# Swaps in a minibinder against the bS18 alanine N-acetyltransferase

The target is [ribosomal protein bS18]-alanine N-acetyltransferase from Alteromonadaceae.

Target sequence: MKPQFSPLTIQNSDPYFELHKQGQYSPWSRKIFEDCLTKPYFAYSLDHDNQPLGYYIAMTVLDEVTLMDIVVSSAHQGNGFGKSLLQHLLDHCNQNNIQQIWLEVRESNAAAINLYDNAGFILVEQRVNYYPSAKGKEDALIMCCYLG

Starting binder: SAEEFKAAINEALAESGLTMEELLEIRDMVFSYFGDFHALDEEEQEAYIDLMRAIHEKLEEVAARRQ

Here is the predicted structure of the unmutated complex.
Amino acid sequence: MKPQFSPLTIQNSDPYFELHKQGQYSPWSRKIFEDCLTKPYFAYSLDHDNQPLGYYIAMTVLDEVTLMDIVVSSAHQGNGFGKSLLQHLLDHCNQNNIQQIWLEVRESNAAAINLYDNAGFILVEQRVNYYPSAKGKEDALIMCCYLG
Amino acid sequence: SAEEFKAAINEALAESGLTMEELLEIRDMVFSYFGDFHALDEEEQEAYIDLMRAIHEKLEEVAARRQ
Repeated sequence: MKPQFSPLTIQNSDPYFELHKQGQYSPWSRKIFEDCLTKPYFAYSLDHDNQPLGYYIAMTVLDEVTLMDIVVSSAHQGNGFGKSLLQHLLDHCNQNNIQQIWLEVRESNAAAINLYDNAGFILVEQRVNYYPSAKGKEDALIMCCYLG
Repeated sequence: SAEEFKAAINEALAESGLTMEELLEIRDMVFSYFGDFHALDEEEQEAYIDLMRAIHEKLEEVAARRQ
């Protein structure tokens, strides 16, 4: 069966919370993860033959979306699943009359920056030493994809 | 503190007659105060989520009246 997207809800969240913990050096608590699966948040998971491949979590305010989290299973990186997740988000937002998608990314995360750039995100702002609680002083890149 | 900020925003949201523009200004204050969600501790994350939910509910309320 081909990889498939499904809504990510509290009910089916266990495997994706495991991906979250494995993919982050500062993971969210289970409570926070679950809270970000209810309005005004939305989320989709990607799976193949009961193998969790990745997910994204986003938040809607009026006609703007903020990408809160996007994760590809470490075991399945390098297979284009990050691109697939991002494309699904873009398609979903277009279908729901969203005008802008915003995100923040560490300046050192070249792979993610390249992924976002190729999807049509552009740099809007660079904030010096934006990540004080993330250990080490590192700039944040604020990027936006304009839709419509 | 996050608790003091949250209390101030909730007081602003309790005002009657808030316009769409005023609610978006409050949203922007929340974005500016917290910054990147991943950089927040759990207490700050809880406050962010609670405030964004409250703002969303008010925005839906105002949008429904414009119908």

All structures and binding changes here are computed predictions, not lab measurements.

## Variant 1: A39→E/L59→G/R65→A

Carrying A39→E/L59→G/R65→A, the binder is predicted to bind better than the starting design. Its loop residue A39 only grazes the target's S133, whereas E39 forms a salt bridge with the target's R106 and rests against Y131. Binder positions 59 and 65, in helix 3, make little or no contact before or after. The new charge pair is the likeliest explanation, though it isn't tested alone. This design becomes the baseline.

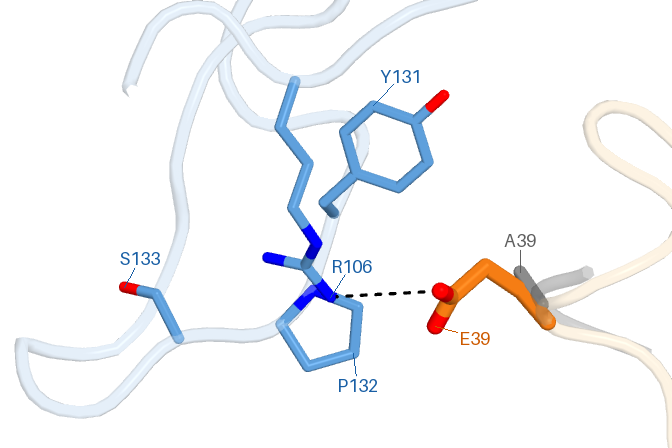
A39→E with the old side chain in gray, the new one in orange, and target residues R106, Y131, P132 and S133 in blue. Dashes in these pictures mark polar contacts in a single prediction; the text counts only contacts that most of the models share.

## Variant 2: Q45→R/Y48→H

Against the target, Q45→R/Y48→H makes for a better predicted binder. In helix 3, Q45 touches only the target's I32. The longer R45 keeps that contact, lies against W28 and hydrogen-bonds to the backbone of S26 and P27, a natural job for arginine's donor-rich tip. Meanwhile, H48 gives up most of the tyrosine's packing against the target's M59 and M68, so arginine plausibly drives the gain. Both swaps join the baseline.

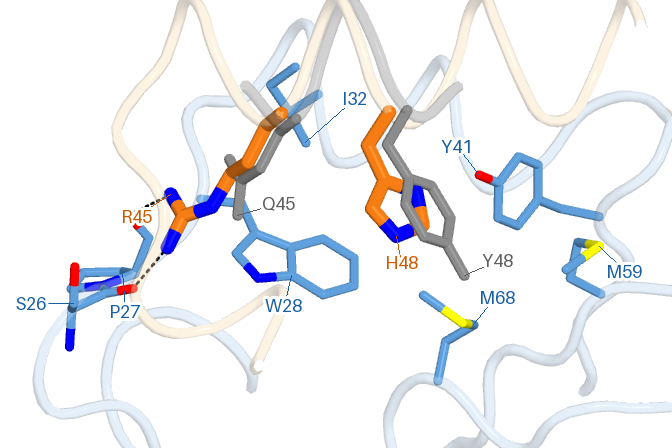
Q45→R/Y48→H with target residues S26, P27, W28, I32, Y41, M59 and M68.

## Variant 3: M20→S/R27→K

With M20→S/R27→K, the modelled complex appears about as stable as the baseline. Both positions are in helix 2. Serine loses most of methionine's contact with the target's L62, apparently at little cost. Lysine does what arginine did, lying against the target's V61 and pairing with E64. Neither swap is kept.

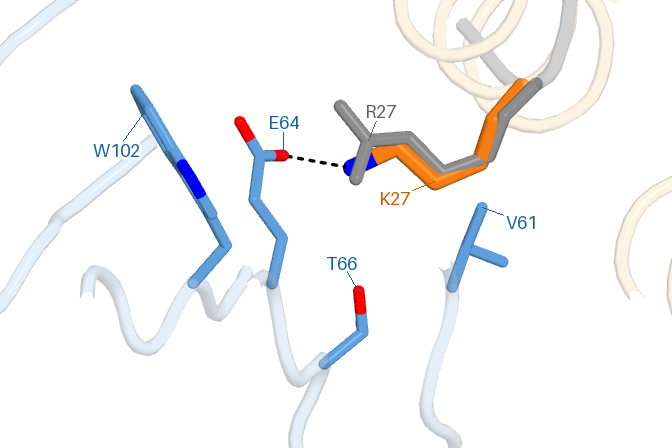
R27→K with target residues V61, E64, T66 and W102.

## Variant 4: R27→K/A54→I

R27→K/A54→I leaves predicted binding essentially unchanged. The binder's K27 again preserves the contact with the target's V61 and the salt bridge to E64, suggesting that either long, positive side chain serves. Position 54 in helix 3 has no lasting contact as alanine or isoleucine. The baseline stays.

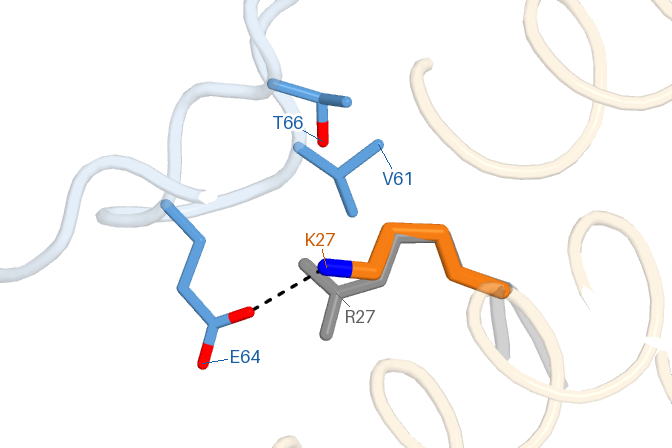
R27→K with target residues V61, E64 and T66.

## Variant 5: I49→L/H56→Q

I49→L/H56→Q makes for a worse binder in the prediction. In helix 3, L49 meets the same target residues as isoleucine: I32, D35, C36 and Y41. Q56 stays against the target's P40 and adds a hydrogen bond to the L62 backbone. Those contacts don't explain the drop, although the binder's L24 and F31 lose some packing elsewhere. Both swaps are dropped.

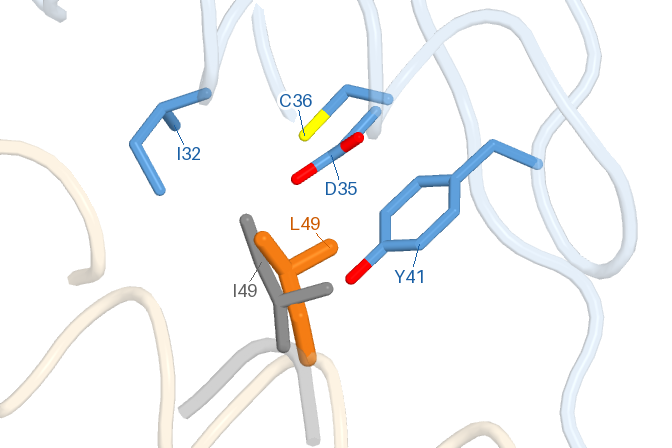
I49→L with target residues I32, D35, C36 and Y41.

## Variant 6: M20→S/H56→Y

Carrying M20→S/H56→Y, the complex is computed to be roughly as stable as the baseline. S20 again all but lets go of the target's L62. The larger ring of Y56 covers the target's K39 as well as P40, but the pair brings no net benefit and isn't adopted.

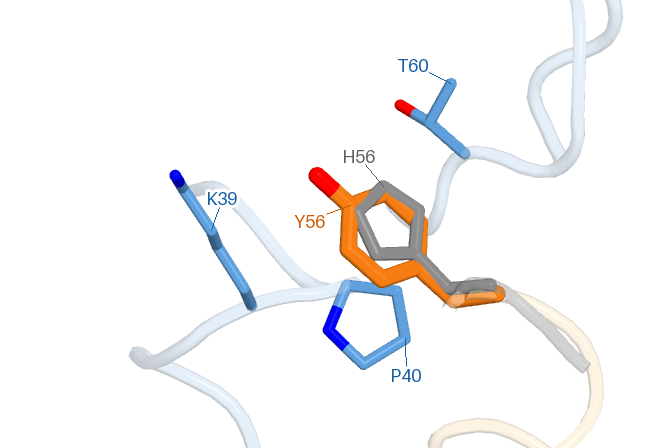
H56→Y with target residues K39, P40 and T60.

## Variant 7: R27→K/H56→Y

With R27→K/H56→Y, the binder is expected to bind about as well as the baseline. K27 holds the salt bridge to the target's E64, and Y56 spans the target's K39 and P40. Since serine 20 is absent this time, it probably wasn't masking a gain from tyrosine. Nothing carries forward.

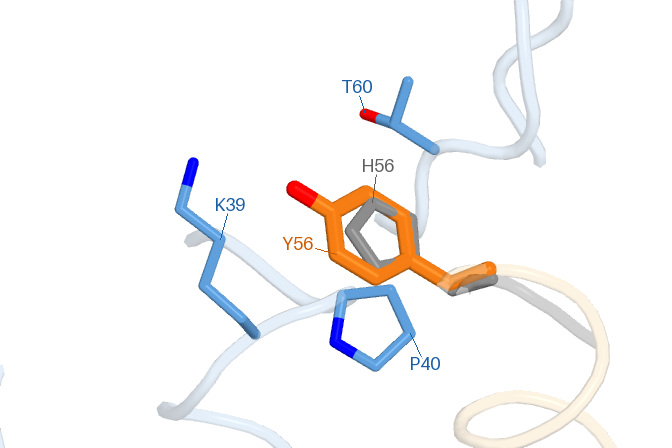
H56→Y with target residues K39, P40 and T60.

## Variant 8: S32→D/V62→A

Against the target, S32→D/V62→A makes no real difference to predicted binding. In helix 2, S32 only brushes the target's R127, while aspartate forms a salt bridge with it. Binder position 62 stays clear of the interface. The new charge pair may do little more than repay the cost of shedding water. The baseline stands.

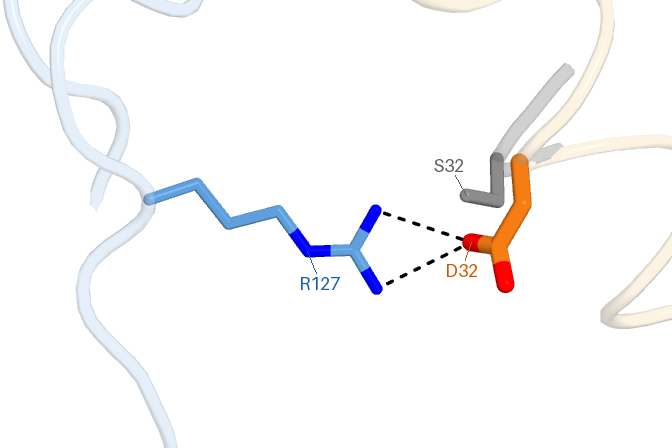
S32→D with target residue R127.

## Variant 9: F31→N/R45→H

With F31→N/R45→H, the modelled complex appears less stable than the baseline. The binder's F31, in helix 2, sits on a largely nonpolar patch of the target's strands, formed by M59, T66 and M68. Small, polar asparagine loses it entirely. H45 still touches the target's W28 and I32 but lacks arginine's backbone hydrogen bonds. Either loss could matter, and neither swap is kept.

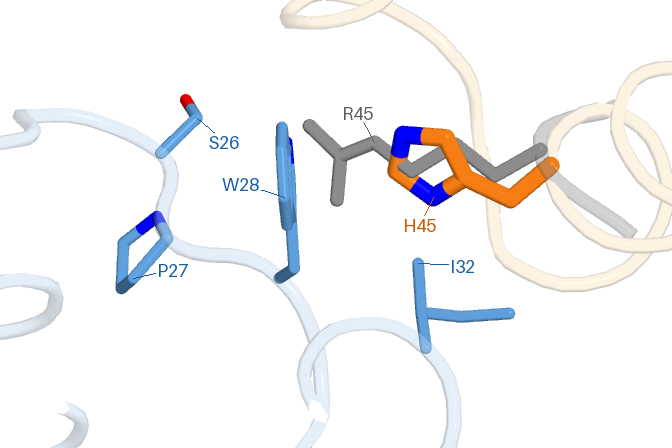
R45→H with target residues S26, P27, W28 and I32.

## Variant 10: G35→I/E39→M

Carrying G35→I/E39→M, the binder is impaired in predicted binding. In the loop, G35 makes a backbone hydrogen bond to the target's Y130. Isoleucine trades that for packing against E104, R127 and Y130, and may restrict the loop's shape. M39 lies against the target's Y131 and P132 but cannot pair with R106. Greasy contact seems a poor substitute for these polar links, so the baseline is retained.

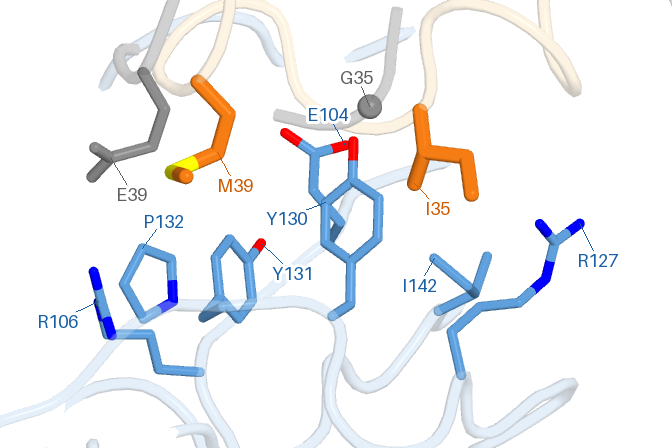
G35→I/E39→M with target residues E104, R106, R127, Y130, Y131, P132 and I142.

## Variant 11: M20→E/H38→N

M20→E/H38→N makes for a binder with much the same predicted affinity. E20 still leans on the target's L62. In the loop, H38 touches the target's W28 and D69 and hydrogen-bonds to D69 and the M68 backbone, while asparagine replaces all this with a hydrogen bond to W28. Histidine's network looks less essential than its extent suggests. The swaps aren't adopted.

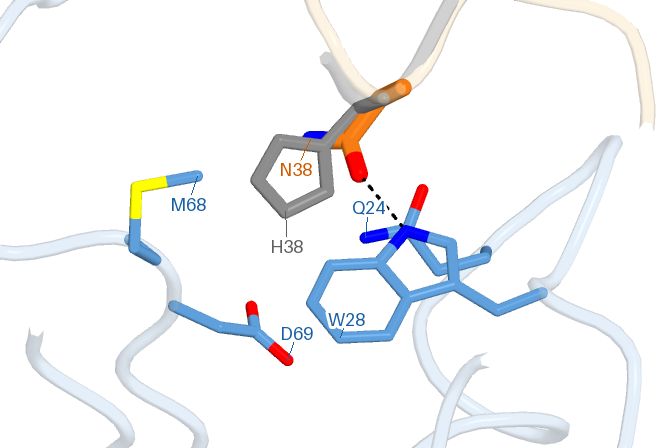
H38→N with target residues Q24, W28, M68 and D69.

## Variant 12: F37→Y/R53→G

With F37→Y/R53→G, the complex is predicted to be far less stable than the baseline. The binder can no longer be placed reliably, so only the old contacts offer clues. Its loop residue F37 nestles among the target's W28, I32, C36 and M68, where an added hydroxyl might clash or lack a partner. R53 pairs with the target's D35, hydrogen-bonds to T38 and touches P40. Glycine removes that side chain and could also loosen helix 3. The blame can't be divided, and both swaps are discarded.

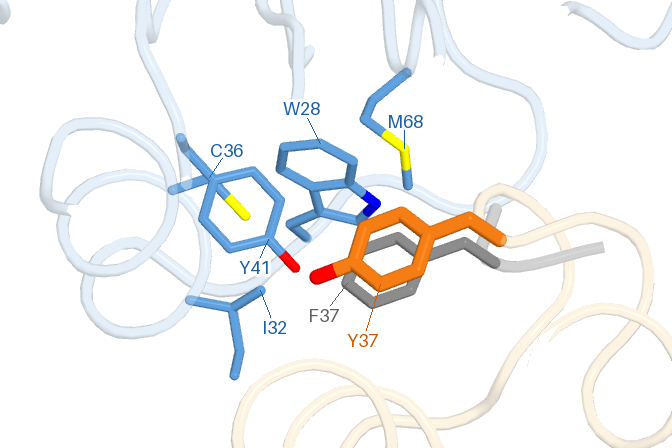
F37→Y with target residues W28, I32, C36, Y41 and M68.

## Variant 13: F31→L/R45→S

Carrying F31→L/R45→S, the binder is heavily impaired in predicted binding. Leucine is hydrophobic, yet it only skims the target's M59 and misses T66 and M68, so size or ring shape probably matters at position 31. S45 keeps contact with the target's I32 but loses W28 and the backbone hydrogen bonds. The drop exceeds that of variant 9, perhaps because histidine at least reaches W28. The baseline stays.

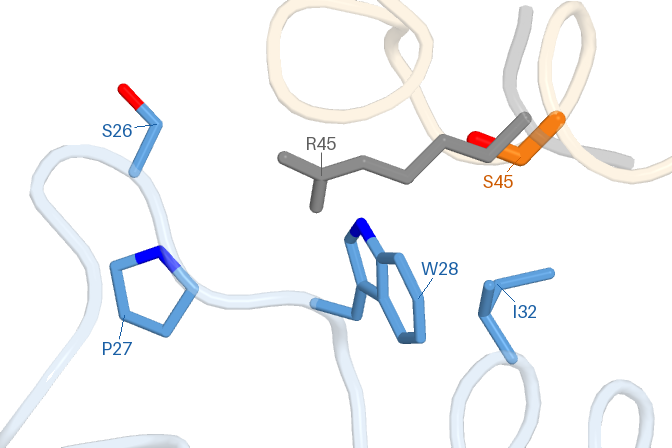
R45→S with target residues S26, P27, W28 and I32.

## Variant 14: L24→F/H48→F

Against the target, L24→F/H48→F makes for a weaker predicted binder. L24, in helix 2, fits against the target's V61, L62 and E64, whereas the bulkier phenylalanine retains only L62. F48 regains the target's M59 and M68, but the binder's F31 loses M68 and its R53 loses the salt bridge to D35. The larger rings may be nudging the interface out of position. Neither is kept.

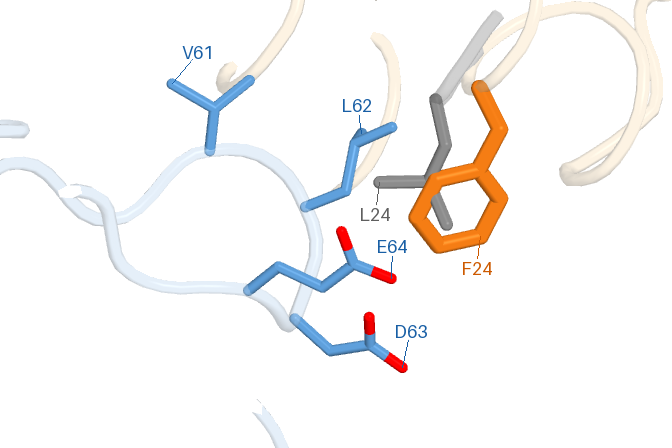
L24→F with target residues V61, L62, D63 and E64.

## Variant 15: A2→V/M20→S/H56→Y

With A2→V/M20→S/H56→Y, the modelled complex appears about as stable as the baseline. Position 2, in helix 1, doesn't engage the target with either side chain. As in variant 6, S20 withdraws from the target's L62 and Y56 extends to K39. The baseline is unchanged.

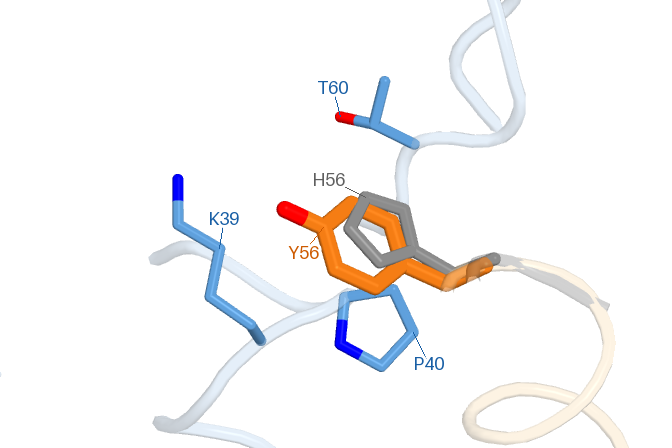
H56→Y with target residues K39, P40 and T60.

## Variant 16: F31→N/E42→I

Carrying F31→N/E42→I, the binder is predicted to bind worse than the baseline. N31 again abandons the target's M59, T66 and M68. In helix 3, E42 hydrogen-bonds to the target's S29 and touches I32, and isoleucine does neither. This loss occurs with R45 intact, which strengthens the case for F31, though position 42 could share the blame. Both swaps are dropped.

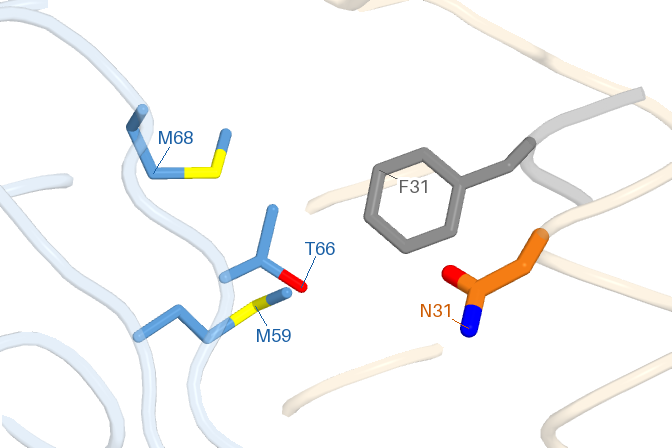
F31→N with target residues M59, T66 and M68.

## Variant 17: M20→S/R27→K/A47→V

M20→S/R27→K/A47→V makes for an essentially unchanged binder in the prediction. S20 hardly reaches the target's L62, K27 maintains the contacts with V61 and E64, and position 47 in helix 3 has no steady partner before or after. The baseline stays.

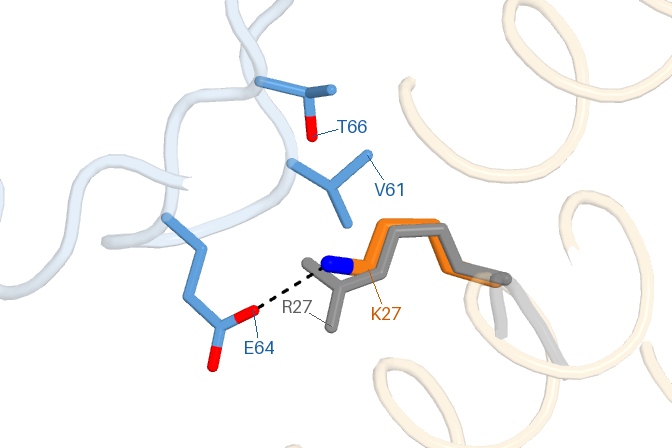
R27→K with target residues V61, E64 and T66.

## The best design and what the target wants

The best design is variant 2, which carries A39→E/Q45→R/Y48→H/L59→G/R65→A and is predicted to bind better than the start, with a confidently modelled interface.

Final binder: SAEEFKAAINEALAESGLTMEELLEIRDMVFSYFGDFHELDEEEREAHIDLMRAIHEKGEEVAAARQ

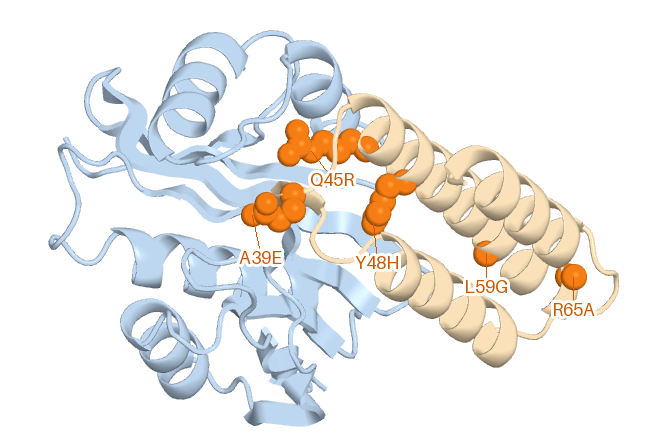
The final complex, with the target in pale blue, the binder in pale orange and the side chains that differ from the start as orange spheres.

Because the swaps come in groups, preferences at single positions are inferences. The predictions favor a hydrophobic center, with binder F31 on the target's M59, T66 and M68, and binder F37 among W28, I32, C36 and M68. Beside these, they favor keeping binder I49 against the target's I32 and C36, and binder L24 against V61 and L62.

Around that center, they favor well-placed polar groups: binder E39 for the target's R106, R45 for the S26 and P27 backbone, R53 for D35 and T38, E42 for S29, and the G35 backbone for Y130. Binder position 27 accepts arginine or lysine opposite the target's E64. Positions 20, 32 and 38 tolerate the swaps tried, and 56 accepts tyrosine, all without a clear gain.

The predictions argue against shrinking binder residues 31 and 45, replacing the polar links at 35, 39 and 42 with greasy side chains, putting phenylalanine at both 24 and 48, or pairing I49→L with H56→Q. Above all, they disfavor F37→Y/R53→G and F31→L/R45→S, each of which alters a central phenylalanine and removes a well-connected arginine.